# Mutational analysis of a minibinder against the TruD domain of *Aliivibrio fischeri*

The target is the TRUD domain of tRNA pseudouridine synthase D from *Aliivibrio fischeri*: GVPNYFGSQRFGHEGNNVNEARRWGRDNVRTRDNSKRSFYLSAARSWIFNHIVSQRITEGYFSQPVDGDILLDRNDRIVNENVTSEESIQKIQNGELSITAALAGDNQLPTTGTALTLEQPHLDAEPDLMALIRGNRMRHERRAIEL

The starting design is a 68-residue minibinder: SEREREFDEMMKRFEKAFKEAEAEVEAEDGDEDDDEDDGERMQRILRLLDRRLGPGFFARLLELLQSQ

This is the structural model for those sequences.
């Protein structure tokens, strides 16, 4: 059952906040309740992010960069050249660079090649969540997959 | 249950973080015209939420909702 109808009644009656976020996107819900909007947007983007990360883990790419990846340095600056080089792999291992995945937004994913194939299908699989994200004019962001 | 208690605690943390993020965005803008670029304002709130709650917060919250 839903673990927390009692604790979740402000954000939905069914206790599955991802399904509520899908409904909001599908129905083009507009509200000034910014707490609920922020919650459902965060939930939607995290859900898609989690599936991207899960696929990378399953396919052996959690710590291994792939063609078309976007990395972040310690100052959160984008590194997108030579990402599969031995130098980049060593920097990922020692924490100087981070492999990322998308926090989805209205704009196109910046990944290419293999990295794009790891990300885009998860956005495509969630048309209602993407409708919520796009309807709220969210912009794509990169998030490190390793905490 | 333990999972229900954890979810309740996380929702309390979310509400506090949201109020703090909203107040910070309000102090930065000083502008009360809410019709301007609502998406950019929300994006800033979401970034502050991530910072305050940590990058694993929503991942854990979603796990609590998915499992039995």
């Amino acid at each position: 059952g839903v673990p927390n109808y009692f604790g979740s009644q402000r954000f939905g009656h069914e206790g599955n906040n991802v399904n509520e976020a899908r409904r909001w996107g599908r129905d083009n819900v507009r509200t000034r309740d910014n707490s609920k909007r922020s919650f459902y947007l965060s939930a939607a983007r995290s859900w898609i992010f989690n599936h991207i990360v899960s696929q990378r883990i399953t396919e052996g790419y959690f710590s291994q960069p792939v063609d078309g990846d976007i990395l972040l340095d310690r100052n959160d600056r984008i590194v997108n050249e030579n990402v599969t080089s031995e130098e980049s792999i060593q920097k990922i291992q020692n924490g100087e660079l981070s492999i990322t995945a998308a926090l989805a937004g209205d704009n196109q994913l910046p990944t290419t090649g293999t990295a794009l194939t790891l990300e885009q299908p998860h956005l495509d699989a969630e048309p209602d969540l993407m409708a919520l994200i796009r309807g709220n004019r969210m912009r794509h962001e990169r998030r490190a997959i390793e905490l | 249950s333990e999972r229900e208690r954890e979810f309740d605690e996380m929702m309390k943390r979310f509400e506090k973080a949201f109020k703090e993020a909203e107040a910070e965005v309000e102090a930065e803008d000083g502008d009360e015209d809410d019709d301007e670029d609502d998406g950019e304002r929300m994006q800033r709130i979401l970034r502050l939420l991530d910072r305050r709650l940590g990058p694993g917060f929503f991942a854990r919250l979603l796990e609590l909702l998915q499992s039995q």

The site centres on a helical stretch of the target from N34 to N50. It is flanked by the region from R10 to V18 on one side, and by N136 to R143, together with L147, on the other. The binder meets it with three helices. Helix 1 lies against target F11, S35 and F39, helix 2 runs from target R37 to R143, and helix 3 covers target F39, S42 and W47.

All structures and effects described here come from computational prediction, and none has been confirmed by experiment. Mutations always refer to the binder, and each candidate is compared with the working design, the best found up to that point.

## D38E+Q43R+L46Q+F58V

D38E+Q43R+L46Q+F58V is far inferior by the score, and the model cannot place it reliably. Originally, binder D38 pairs with target R37, and Q43 hydrogen-bonds to target E141 and the R139 backbone. Binder L46 rests on target S38 and R45, and F58 on target F39 and S42. Polar and nonpolar contacts are disturbed together, so no single cause emerges.

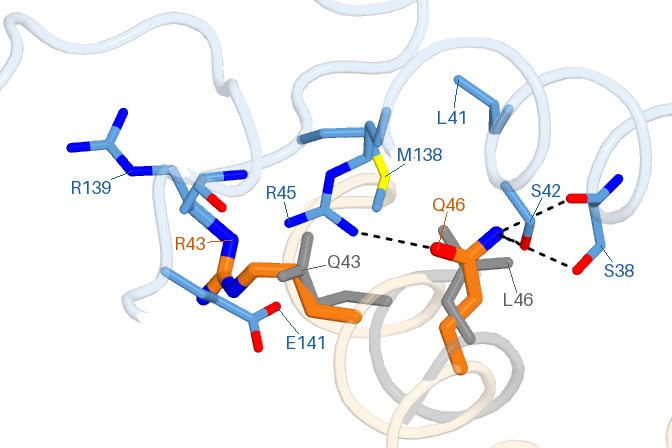
Q43R and L46Q near target S38, R45, R139 and E141, with old side chains in gray, new ones in orange and target residues in blue. Each close-up shows one of several predicted models, with close polar atoms joined by dashes; the text goes by what most predictions agree on, which may be fewer bonds.

## F18L

With F18L, predicted affinity decreases. The phenylalanine spans target N34, S35 and S38, whereas leucine reaches only the serines. Binder F14 gains contact with target S38, but M42 loses target N34 and L46 loses target R45. The broad ring probably covers this end of the helix better than a smaller aliphatic group.

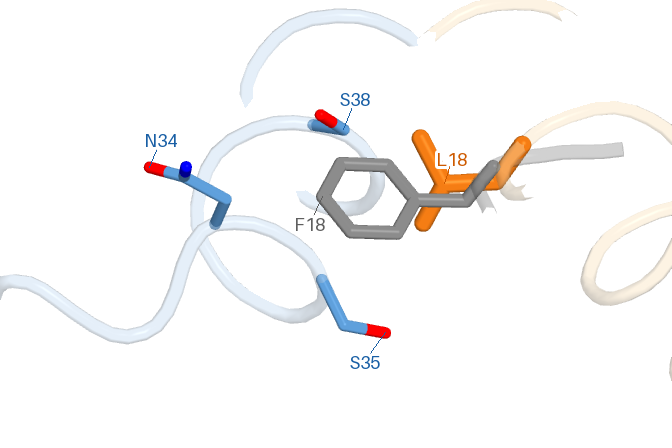
F18L beside target N34, S35 and S38.

## E4I+F18S+M42K

E4I+F18S+M42K is much less likely to bind, by the model, and has no dependable pose. Binder E4 has no consistent partner, but F18 and M42 jointly cover target N34 and S38, and M42 extends to target R37, L41 and M138. Removing the ring and placing a positive charge near that arginine are both plausible costs.

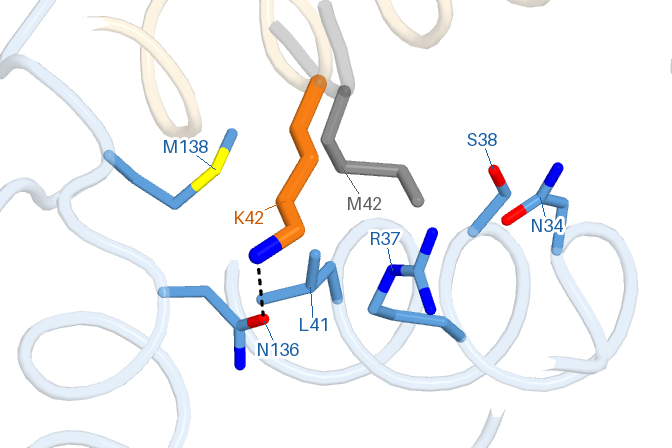
M42K among target N34, R37, S38, L41 and M138.

## F14T+Q43I+Q68T

The predicted effect of F14T+Q43I+Q68T is strongly negative, leaving the binding mode uncertain. Threonine offers less surface than binder F14 lays on target F39, and isoleucine cannot reproduce the side-chain hydrogen bonds of binder Q43. Either may matter more than the change at terminal Q68, which makes no lasting contact.

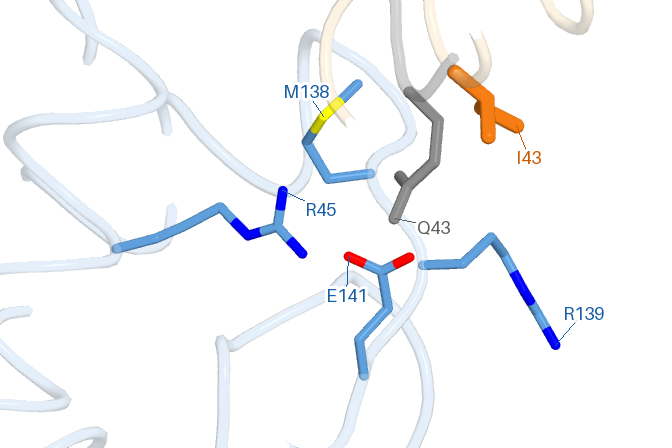
Q43I, laid onto the earlier design's pose, near target M138, R139 and E141.

## M42H+L46E+D50L

M42H+L46E+D50L is a much poorer predicted binder, and its pose shifts. Binder H42 keeps target R37, L41 and M138 but gives up N34 and S38. Binder E46 gains a hydrogen bond to target S42 and a salt bridge to R45, yet sits near the like charge of target E141. Leucine at 50 forfeits the salt bridge to target R143, and the one between binder D38 and target R37 also disappears. The new polar contacts apparently cannot repay these losses.

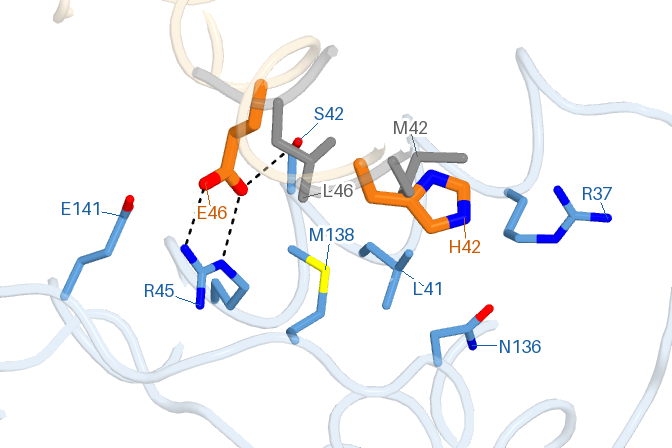
M42H and L46E with target R37, L41, S42, R45, M138 and E141.

## E4M+D8Y+E15V+D38W

Predicted affinity decreases sharply for E4M+D8Y+E15V+D38W, and no trustworthy complex results. Every mutation removes an acid. Binder E4 is unengaged, but D8 and E15 hydrogen-bond to target N4 and S35, and D38 pairs with target R37. Hydrophobic replacements probably suit these polar partners poorly.

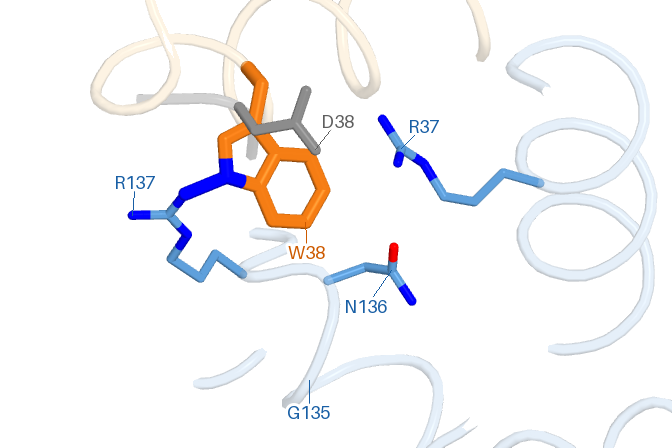
D38W near target R37, N136 and R137.

## D8E+D50G+L65F

By the score, D8E+D50G+L65F is greatly inferior, with an unresolved pose. D8E lengthens the acid that bonds to target N4, and L65F puts a ring where leucine meets target N17. D50G removes the charge paired with target R143 and may also loosen helix 2. Their contributions cannot be separated.

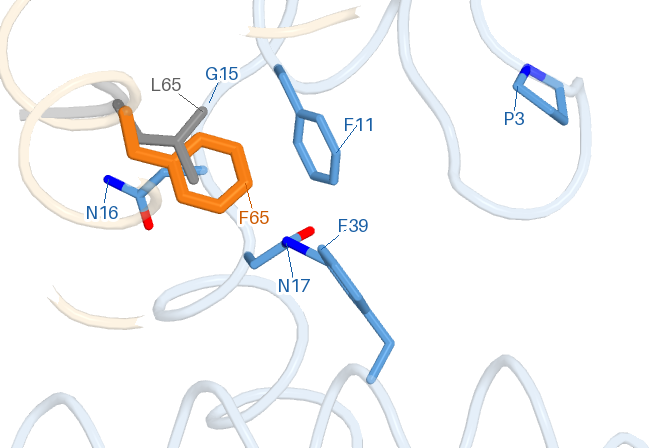
L65F near target F11, G15, N16 and N17.

## L65N

With L65N, predicted affinity increases. Leucine only leans on target N17. Asparagine preserves that contact and adds hydrogen bonds to N17 and the backbone of target G15. An amide, able both to donate and to accept, seems well matched to this polar loop edge. This candidate becomes the working design.

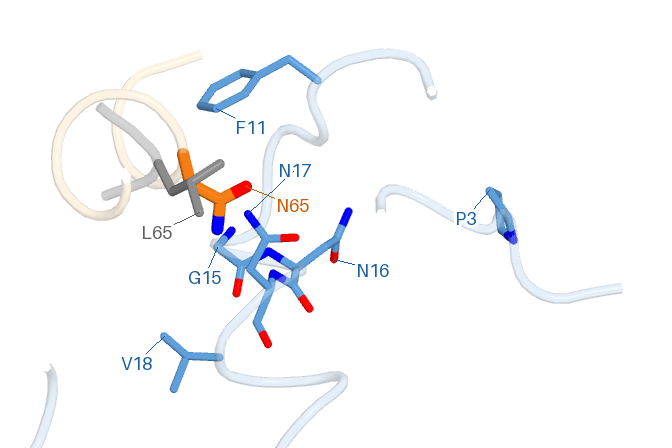
L65N beside target G15, N16 and N17.

## F7Y+Q43Y+F58L+N65H

F7Y+Q43Y+F58L+N65H is far less likely to bind, by the model, which finds no convincing placement. Binder F7 only grazes target G7, F11 and N17, while F58 lies on target F39 and S42. The amides of binder Q43 and N65 hydrogen-bond on opposite flanks of the site, and bulkier rings may fail to match their geometry. No mutation can be blamed individually.

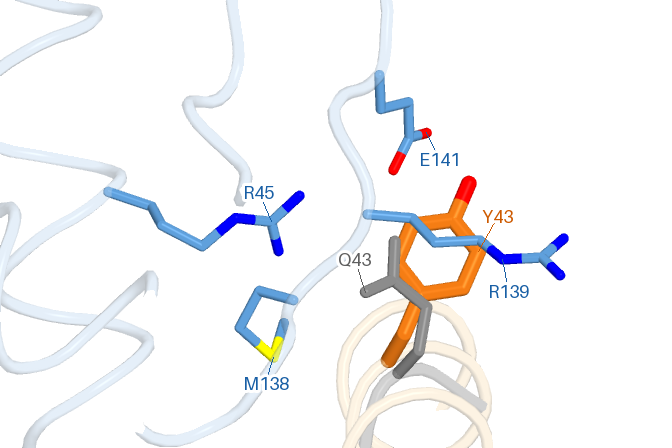
Q43Y near target R45, M138, R139 and E141.

## M11A+F14L+L46D+Q68R

For M11A+F14L+L46D+Q68R the predicted effect is heavily negative, and the pose is unreliable. Binder M11 and F14 both cover target F39, and both shrink. Aspartate replaces the leucine resting on target S38 and R45, while position 68 has no regular contact to lose. Reduced hydrophobic burial is a reasonable explanation.

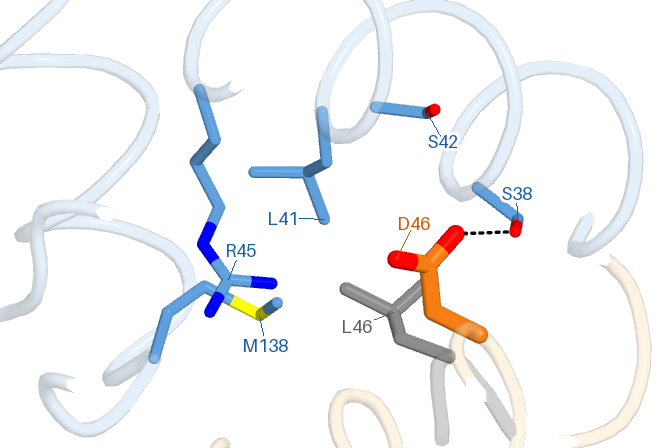
L46D near target S38, L41, S42 and R45.

## D50F

D50F alone gives a much poorer predicted binder. The ring reaches target S42, L103 and R143 but cannot form the aspartate's salt bridge to R143. Binder Q43 and L46 gain contact with target M138, while E15 loses its hydrogen bond to target S35 and L46 loses target R45. Extra packing appears to be no substitute for the short acid here.

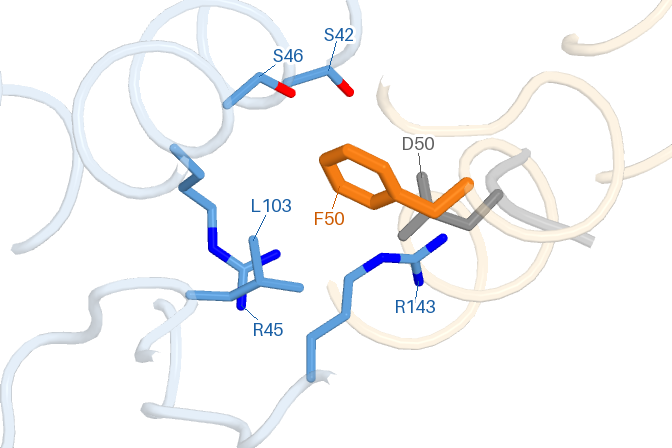
D50F with target S42, L103 and R143.

## D38W+L46I+L62Q+N65I

D38W+L46I+L62Q+N65I ranks as markedly inferior by the score and cannot be positioned with confidence. Tryptophan removes the charge facing target R37, and isoleucine at 65 removes the amide bonded to target G15 and N17. L46I changes the shape presented to target S38, while L62Q sets a polar group against target S46 and W47. Any of these could contribute.

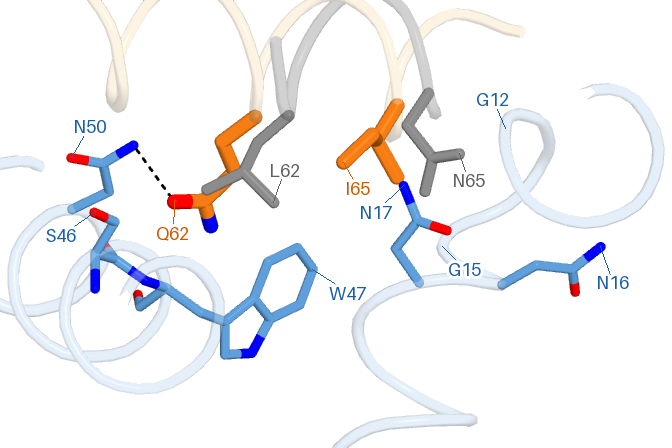
N65I and L62Q near target G15, N17, S46 and W47.

## G39Q+Q43R+D50E+Q68L

With G39Q+Q43R+D50E+Q68L, predicted affinity decreases steeply and the binder shifts. Binder Q39 settles on target N136, which glycine only skims. Binder R43 bonds to the backbone of target R137 instead of R139, loses target E141, and brings its charge close to R139. Binder E50 retains the salt bridge to target R143, and L68 remains unengaged, but E15 loses target S35. Repulsion at position 43 may contribute, and keeping an acid at 50 does not by itself protect the design.

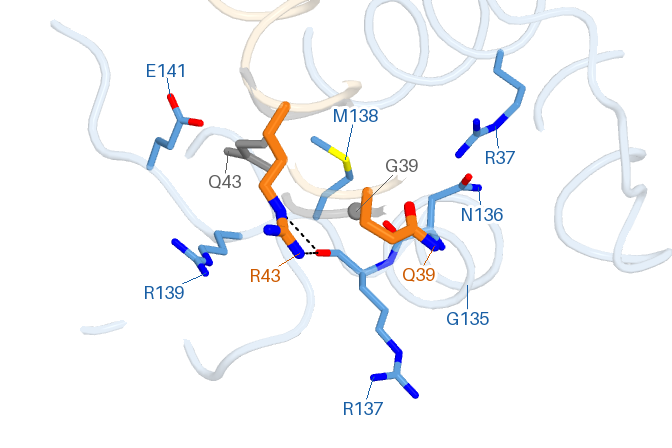
Q43R and G39Q with target N136, R137, M138, R139 and E141.

## L46G+L49F+A59D

The model rates L46G+L49F+A59D much less likely to bind and leaves its pose in doubt. Binder L49 only brushes target S38 and S42, as A59 does target N50. Glycine at 46 removes a more engaged side chain and favours helices poorly, making it a plausible but unproven cause.

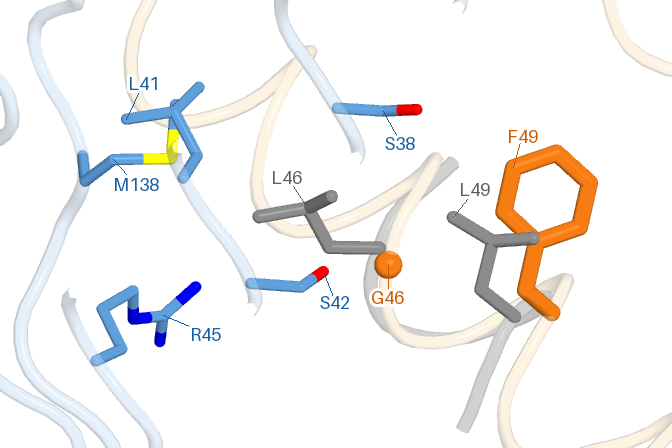
L46G and L49F, laid onto the earlier design's pose, near target S38, S42 and R45.

## L49F

On its own, L49F leaves predicted affinity essentially unchanged. The ring sits more firmly on target S38 and binder Q43 gains packing against target E141, while L46 loses target R45. The preceding drop therefore probably involves L46G, A59D or the combination. The working design keeps leucine.

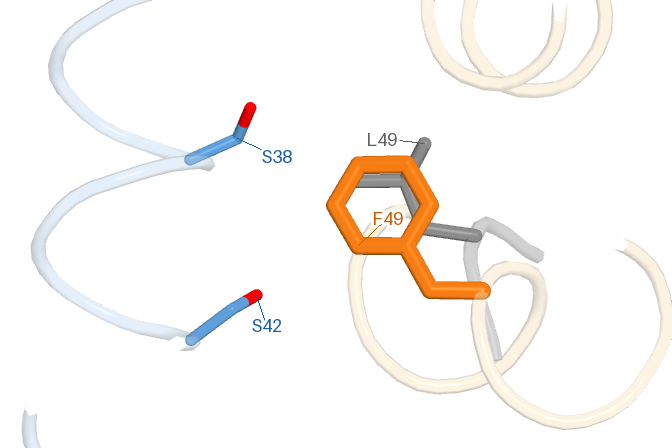
L49F beside target S38 and S42.

## G39S+L49M+G56S+A59S

The predicted effect of G39S+L49M+G56S+A59S is positive. Binder S39 rests on target R137, and S59 turns a glancing contact with target N50 into a hydrogen bond. Binder M49 and S56 make only faint contact with target S38 and L147, respectively. Elsewhere, binder D8 bonds to target H13 and L46 loses target R45. The serine hydrogen bond may help, but it is not isolated. All four mutations enter the working design.

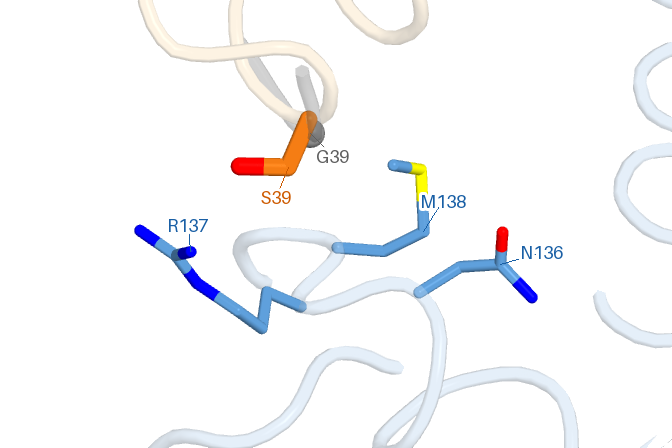
G39S beside target N136, R137 and M138.

## S39G

The reversion S39G is about equivalent by the score. Glycine again only skims target N136, R137 and M138. Binder Q43 and L46 take up contact with target M138 as M42 loses it. The previous gain thus seems to depend little on position 39, and the working design retains serine.

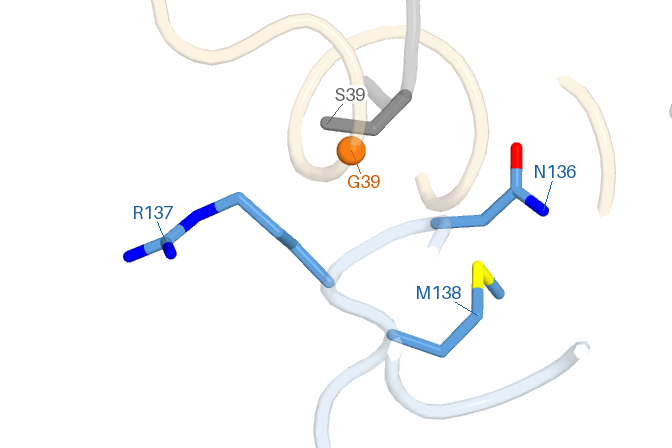
S39G beside target N136, R137 and M138.

## F7Y+F58M+L61V

F7Y+F58M+L61V is a better predicted binder. Binder F7, by now lying on target G12 and H13, gives way to a tyrosine that hydrogen-bonds to target N17 and the F11 backbone. Binder M58 keeps target F39, S42 and A43 and extends to S46, while V61 preserves the contact with target F39. A new hydroxyl and a flexible side chain may both improve the fit, although neither is tested alone. F7Y also appeared in a much poorer candidate, so its context matters. These mutations are carried forward.

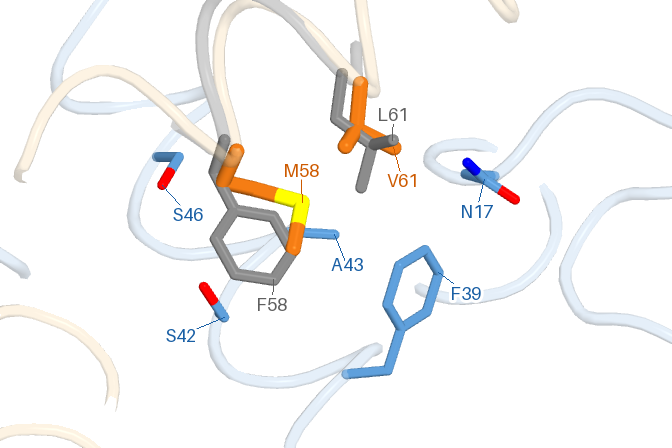
F58M and L61V with target F39, S42, A43 and S46.

## The final design

The best design overall carries F7Y+G39S+L49M+G56S+F58M+A59S+L61V+L65N. It is far superior to the start by the score, and its interface is predicted with confidence.

Its sequence is: SEREREYDEMMKRFEKAFKEAEAEVEAEDGDEDDDEDDSERMQRILRLMDRRLGPSFMSRVLELNQSQ

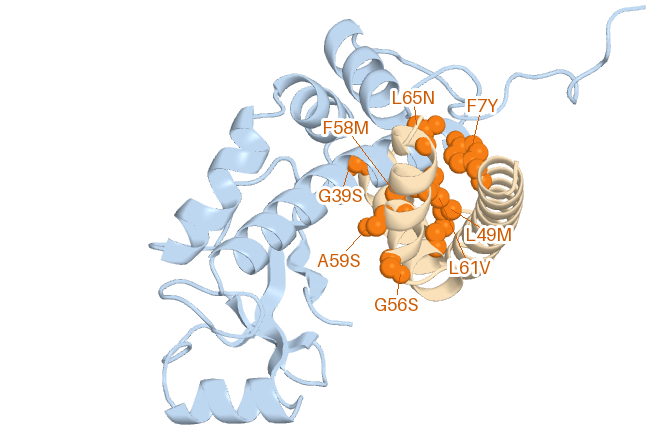
The final complex, with the target in pale blue, the binder in pale orange and side chains that differ from the start as orange spheres.

## What the target asks of a binder

The predictions favour a hydrophobic centre with a polar rim. Binder M11, F14, M58 and V61 surround target F39, while F18, M42 and L46 cover target S38 and its neighbours, and L62 meets target W47. Position 18 prefers phenylalanine to leucine.

At the rim, the clearest preferences are aspartate at binder position 50, facing target R143, and asparagine at 65, bonding to the target loop around G15 and N17. With less direct evidence, the model favours keeping binder D38 against target R37, E15 against target S35, and Q43 and R47 against target E141. It also favours designs in which binder Y7 and S59 hydrogen-bond to target N17 and N50. Binder positions 39 and 49 tolerate some variation.

The predictions argue against trading the rim's acids and amides for hydrophobic bulk, putting charge or glycine into the central packing positions, and bringing a positive side chain near target R139. Most of these cautions rest on combined mutations, so they describe patterns more securely than individual residues.